# Shaping a nanobody against a Kribbella metallopeptidase

An arginine stands on a strand of the target, offering a binder both a positive charge and a long hydrocarbon stem. The rest of the site includes a nonpolar patch, another arginine and an acidic stretch of helix. The target is a putative neutral zinc metallopeptidase from Kribbella, and the binder is a nanobody.

Target sequence: MTGCLSVAWRPVLGRVSGETFVPPRVFAADDGDATACGSVGDEGDAFYCAASLGIYFDWEMFAAVDDGDRLDTEIDLMDMVAHEYGHHMQLLSGIDERYELRYDDTTGEAQLRLTRRMELQASCFAAAFLGANRRSLGLTGDRLEHLMSTIEVGDDPESGPADHGSAESNRYWGQAAFKSGSPRSCNTWSAPVERVK

Starting nanobody: EVQLVESGGGLVQPGGSLRLSCTTSTSLSNIFIIGWYRQAPGKQRELVASILRSGRKFYADSMKGRFTISRDNARNTVFLEMNNLTTEDTAVYYCNALIPENEETLLDYWGQGTQVTVSS

Numbering is sequential along each chain, without an antibody scheme. At the start, binder Leu106 in CDR3 lies against that strand arginine, Arg25, while binder Glu103 and Glu104 pair with target Arg10. In CDR1, Phe32 and Ile33 cover the patch around target Leu53. In CDR2, Phe58 rests on target Ala50 and Ala51, and Arg56 reaches the acidic helix.

All structures and effects here are computed predictions, unconfirmed by experiment. Each variant is built on the best design so far and compared with it.

## 1. p.Asp108Glu

The CDR3 edit p.Asp108Glu outperforms the starting design in silico. Aspartate only grazes target Arg25, whereas glutamate forms a salt bridge with it, probably because the extra methylene brings the charge within reach. Framework Gln44 stops packing against target Ala34, but the edit is carried forward.

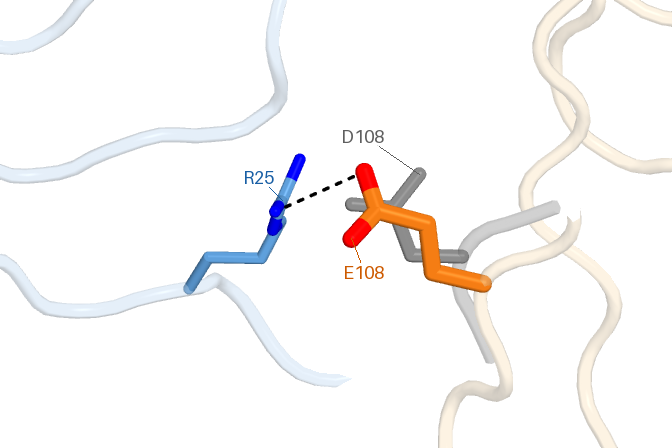
Binder p.Asp108Glu beside target Arg25, with the old side chain gray, the new one orange and the target blue. Only one of the repeated predictions is pictured each time, with dashes for its possible hydrogen bonds; only those that persist from model to model count as bonds in the text.

## 2. p.Arg56Lys + p.Leu98Ile

Combining p.Arg56Lys + p.Leu98Ile gives a large predicted loss. Binder Arg56 pairs with target Asp96 and lies against Glu97; lysine pairs with Asp96 and Glu100 but gives up that packing. In CDR3, either residue at position 98 packs against target Arg25. Arginine's broad, flat tip or leucine's shape may matter, but the effects cannot be separated.

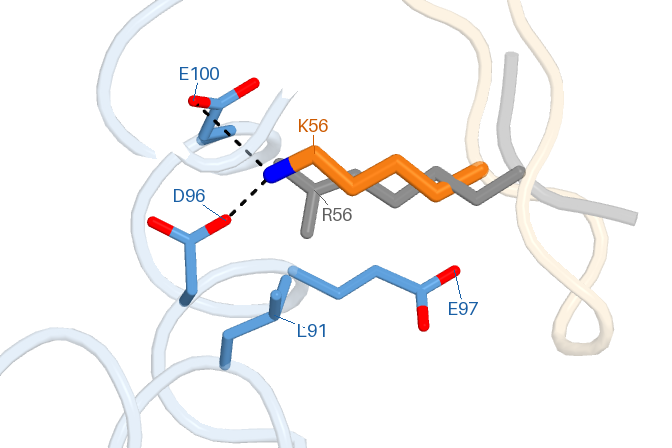
Binder p.Arg56Lys with target Leu91, Asp96, Glu97 and Glu100.

## 3. p.Arg56Leu + p.Pro100Ala

With p.Arg56Leu + p.Pro100Ala, the nanobody is expected to be a much weaker binder. Leu56 merely brushes target Leu91 and Asp96, losing the salt bridge, while Ala100 in CDR3 meets target Val22 more fully than proline does. Removing a positive charge from beside the acidic helix is a plausible cause, though it is not tested alone.

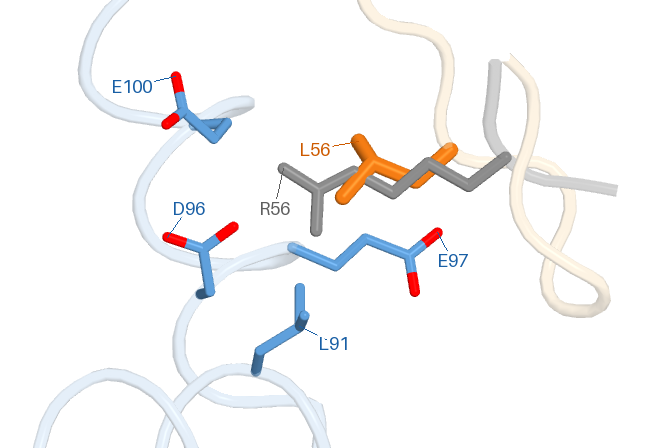
Binder p.Arg56Leu with target Leu91, Asp96, Glu97 and Glu100.

## 4. p.Ile33Phe + p.Ser50Ala

The variant p.Ile33Phe + p.Ser50Ala underperforms badly in silico. Binder position 33 still lies on target Leu53, and position 50 in CDR2 still skims target Ala51, so the contacts do not explain the result. The ring may be too bulky, or the serine hydroxyl may be missed.

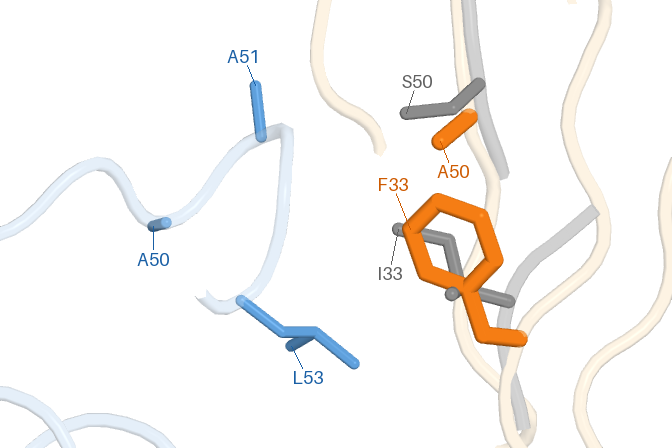
Binder p.Ile33Phe + p.Ser50Ala with target Ala50, Ala51 and Leu53.

## 5. p.Ile99Lys

In CDR3, p.Ile99Lys brings a predicted gain. Neither side chain holds a lasting contact with the target, but neighbouring binder Pro100 now settles onto target Val22. The benefit may therefore be indirect, arising from how the loop sits. Lys99 joins Glu108 in the best design so far.

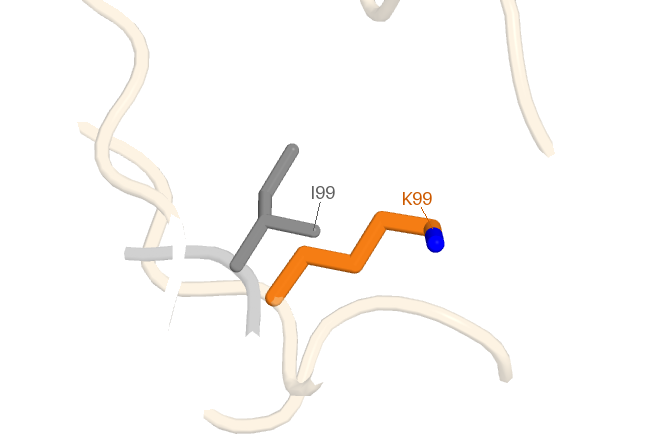
Binder p.Ile99Lys, with no target residue near enough to draw.

## 6. p.Thr105Ile

The edit p.Thr105Ile leaves the prediction essentially unchanged. At this CDR3 position, threonine and isoleucine both only graze target Pro23, so the more hydrophobic side chain apparently finds little to cover. Thr105 stays.

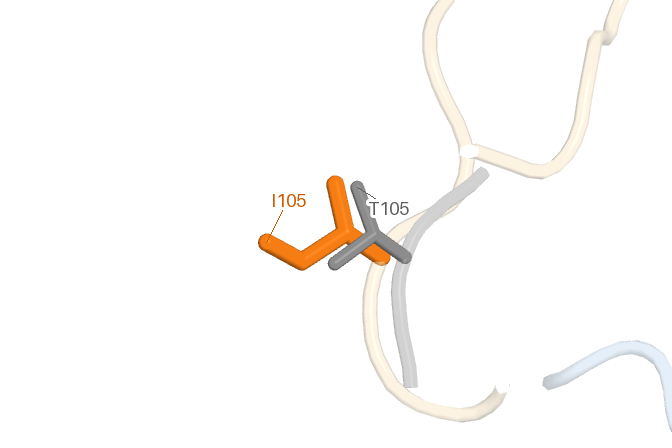
Binder p.Thr105Ile, with no target residue in drawing range.

## 7. p.Leu98Ser

With p.Leu98Ser, the design is expected to be a weaker binder. Leucine's packing against target Arg25 gives way to a hydrogen bond, and binder Pro100 loses its hold on target Val22. The new polar contact seems a poor exchange for nonpolar bulk.

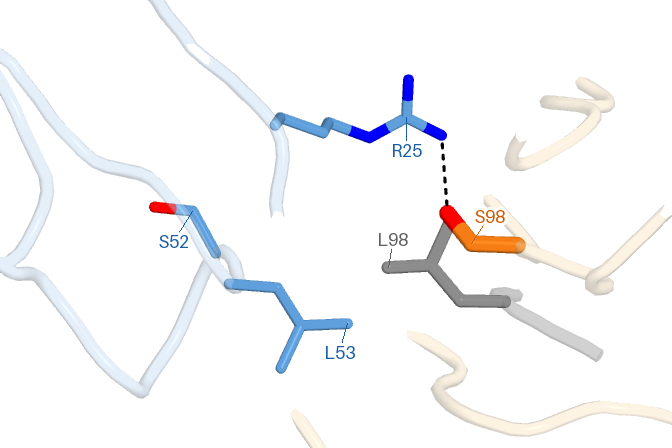
Binder p.Leu98Ser with target Arg25, Ser52 and Leu53.

## 8. p.Glu104Lys

The charge reversal p.Glu104Lys is about neutral in silico. Glutamate lies against target Arg10 and forms a salt bridge, whereas lysine only brushes target Pro23. Binder Gln44 gains a hydrogen bond to the backbone of target Ala34. Either this compensates or the bridge contributes little, as is common for ion pairs exposed to water. The edit is not kept.

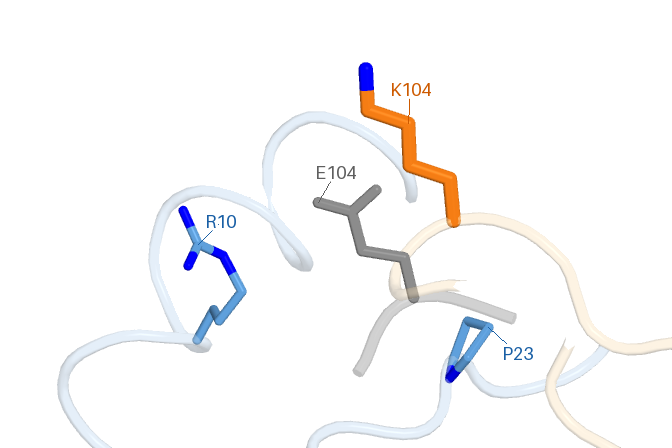
Binder p.Glu104Lys with target Arg10 and Pro23.

## 9. p.Phe32Trp + p.Leu52Glu

Together, p.Phe32Trp + p.Leu52Glu produce a predicted loss. Tryptophan covers target Val22, Leu53 and Leu92 as phenylalanine does, and position 52 in CDR2 stays at the fringe of target Leu91.

Elsewhere, binder Ile33 leaves target Leu53, and binder Ser50 loses a hydrogen bond to the backbone of target Ala51. These losses may outweigh new contacts from binder Gln44 and Leu98, but neither edit can be singled out.

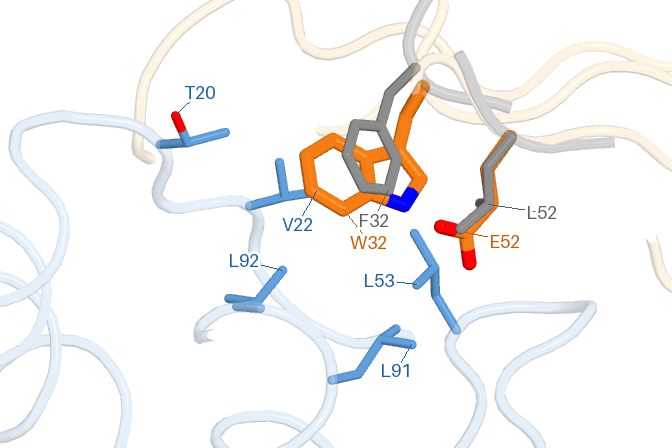
Binder p.Phe32Trp + p.Leu52Glu with target Val22, Leu53, Leu91 and Leu92.

## 10. p.Ile33Leu + p.Arg53Lys

The variant p.Ile33Leu + p.Arg53Lys is expected to be a stronger binder. Leu33 keeps the contact with target Leu53 and adds target Ser52, while Lys53 in CDR2 gives up arginine's faint touch on target Val22. Branching farther from the backbone may help leucine fit, although the credit belongs to the pair. Binder Glu104 loses its bridge to target Arg10, again suggesting that it is dispensable. Both edits are carried forward.

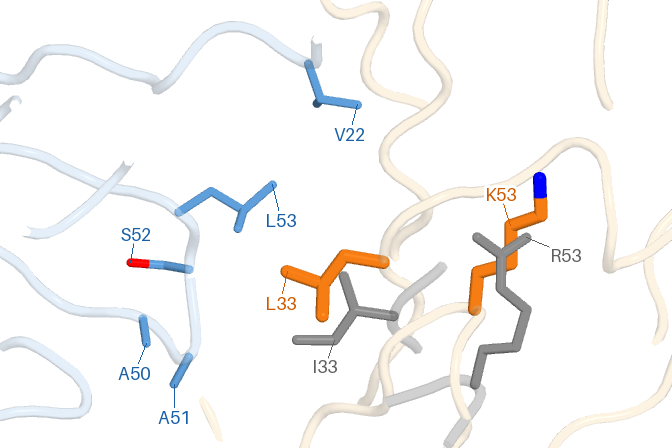
Binder p.Ile33Leu + p.Arg53Lys with target Val22, Ala51, Ser52 and Leu53.

## 11. p.Asn30Asp

In CDR1, p.Asn30Asp makes no appreciable predicted difference. Neither residue engages the target steadily, so the added charge has no evident partner. Framework Leu47 slips off target Ala51 at little apparent cost. Asn30 remains.

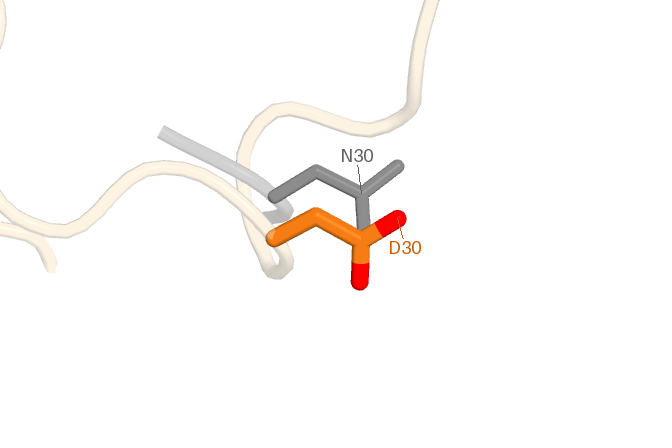
Binder p.Asn30Asp, with no target residue close enough to show.

## 12. p.Leu98Gly

The edit p.Leu98Gly underperforms in silico. In the best design so far, leucine lies against both target Arg25 and Leu53; glycine hardly reaches Arg25. New hydrogen bonds, from binder Asn96 to target Arg25 and from binder Gln44 to the backbone of target Ala34, apparently cannot replace the missing side chain.

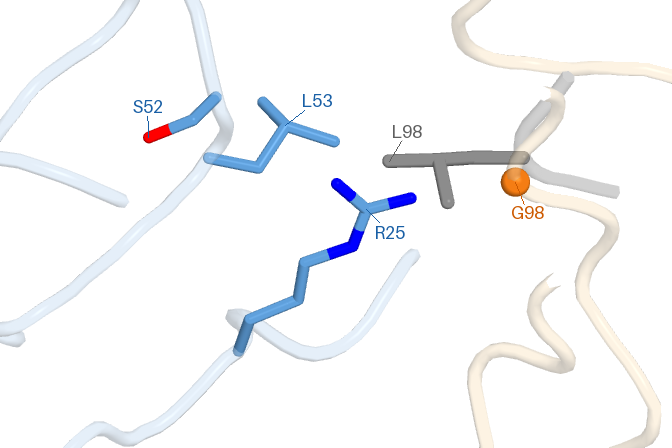
Binder p.Leu98Gly with target Arg25, Ser52 and Leu53.

## 13. p.Thr105Ile

Repeated on the binder carrying Leu33 and Lys53, p.Thr105Ile again comes out level in silico. Contact with target Pro23 is marginal before and after, consistent with a position on the rim of the interface. Threonine is retained.

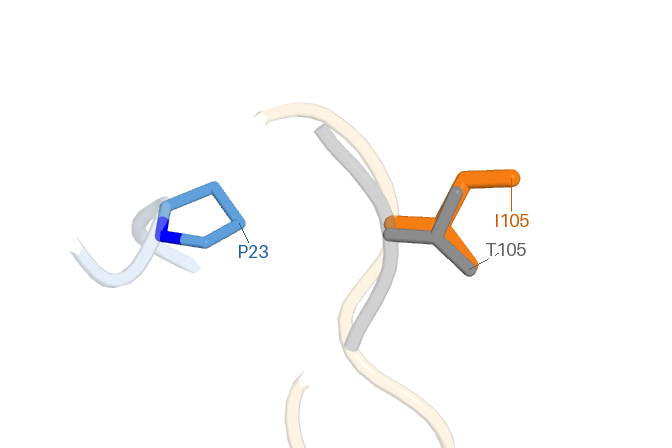
Binder p.Thr105Ile with target Pro23.

## 14. p.Leu98Glu

For p.Leu98Glu, the outcome is a predicted loss. Glutamate still lies along target Arg25 and adds a salt bridge, but it loses target Leu53, and binder Leu47 leaves target Ala51. Taken with serine and glycine, this suggests that position 98 needs hydrophobic bulk more than a complementary charge.

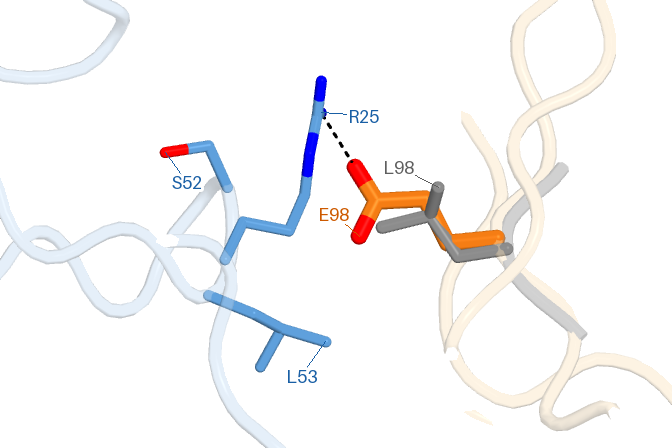
Binder p.Leu98Glu with target Arg25, Ser52 and Leu53.

## 15. p.Phe32Pro + p.Phe58Tyr

With p.Phe32Pro + p.Phe58Tyr, predicted binding is about the same. Proline keeps target Val22 but loses Leu53 and Leu92, while tyrosine preserves the ring's contact with target Ala50 and Ala51. Binder Leu47 and Arg56 shed some packing, and binder Leu106 and Glu108 gain some against target Leu53 and Arg25, respectively. Opposing effects may cancel, and neither edit is kept.

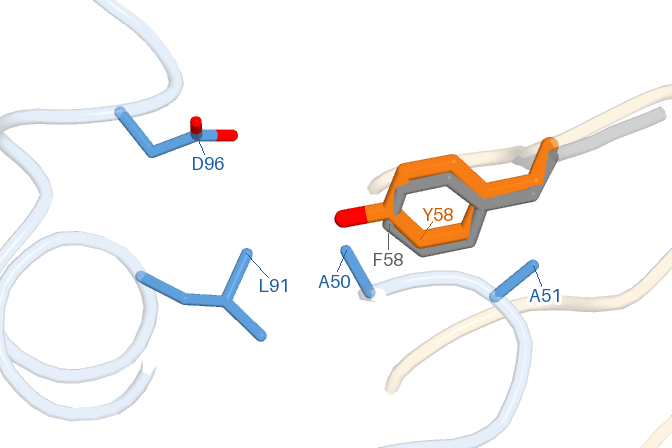
Binder p.Phe58Tyr with target Ala50, Ala51, Leu91 and Asp96.

## 16. p.Glu103Gln

The edit p.Glu103Gln roughly matches the best design so far in silico. Glutamine still rests against target Arg10, but without the salt bridge or the contact with target Phe21. This charge, too, appears optional. Glu103 stays.

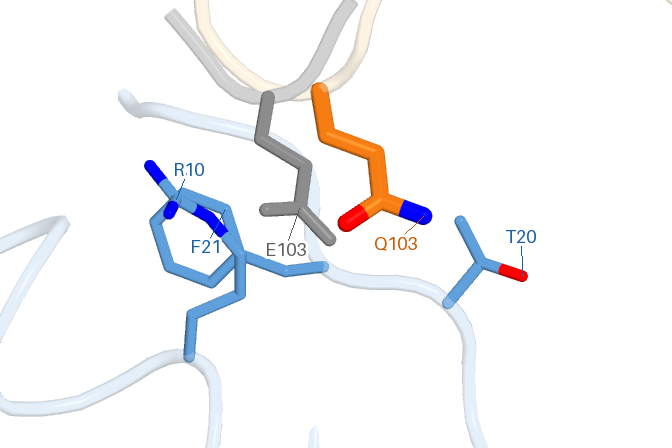
Binder p.Glu103Gln with target Arg10, Thr20 and Phe21.

## 17. p.Phe58Arg + p.Leu98Ile

The pair p.Phe58Arg + p.Leu98Ile underperforms by a wide margin in silico. Arg58 trades the ring's packing on target Ala50 and Ala51 for salt bridges to Asp96 and Glu100. Ile98 meets target Ser52 instead of Arg25 and Leu53.

The whole nanobody shifts, making new contacts but losing some from its Leu33, Leu47 and Ser50. Added salt bridges seem not to make up for the disturbed fit. Since p.Leu98Ile also appears in variant 2, the arginine cannot take sole blame.

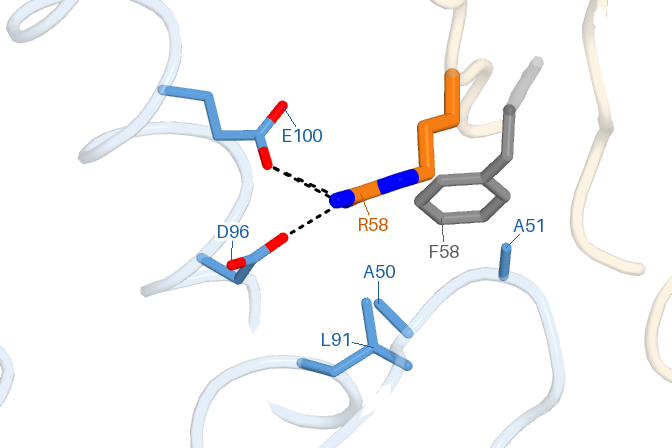
Binder p.Phe58Arg with target Ala50, Ala51, Asp96 and Glu100.

## 18. p.Ser50Arg

On its own, p.Ser50Arg causes a large predicted loss. Both residues hydrogen-bond to the backbone of target Ala51. Binder Leu47 loses that alanine, and binder Leu106 gains target Leu53. These modest changes do not explain the size of the effect; arginine may be too large, or its charge poorly accommodated.

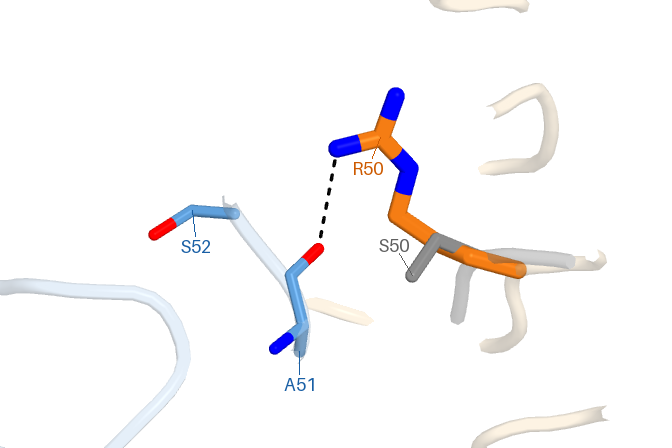
Binder p.Ser50Arg with target Ala51 and Ser52.

## The final design and what the target wants

The best design overall is variant 10, carrying p.Ile33Leu + p.Arg53Lys + p.Ile99Lys + p.Asp108Glu. It far outperforms the start in silico, and its interface is predicted with confidence.

Final nanobody: EVQLVESGGGLVQPGGSLRLSCTTSTSLSNIFLIGWYRQAPGKQRELVASILKSGRKFYADSMKGRFTISRDNARNTVFLEMNNLTTEDTAVYYCNALKPENEETLLEYWGQGTQVTVSS

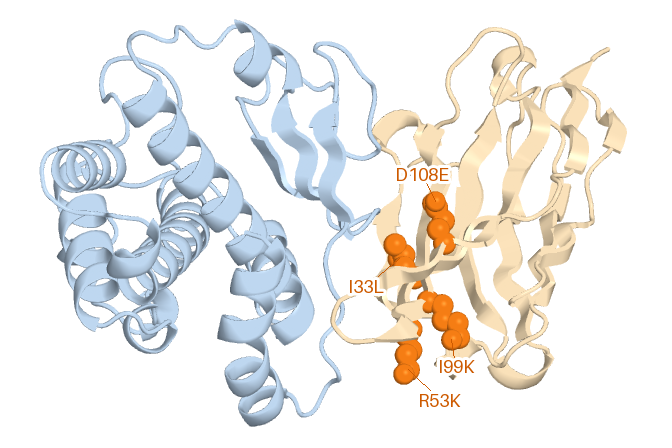
The final complex, with the target pale blue, the binder pale orange and side chains that differ from the start as orange spheres.

The predictions favor a nonpolar centre. Binder Leu33 covers target Ser52 and Leu53, binder Leu98 spans target Arg25 and Leu53, and an aromatic ring at binder position 58 lies on target Ala50 and Ala51. Binder Phe32, Leu47 and Leu106 extend the packing, although proline at 32 is tolerated alongside Tyr58. The binder's small Ser50 bonds to the target backbone.

Around this centre, they favor binder Glu108 reaching target Arg25 and binder Arg56 facing target Asp96 and Glu100, with Lys99 apparently helping CDR3 indirectly. Binder positions 30 and 105 tolerate the edits tried, and either acid near target Arg10 can be replaced singly.

They disfavor small or polar residues at binder position 98 and arginine at 50. Paired edits also argue, less directly, against replacing binder Arg56 or introducing Phe33, Arg58, Ile98, or Trp32 with Glu52. In these models, a new salt bridge or hydrogen bond does not pay when it costs the central packing.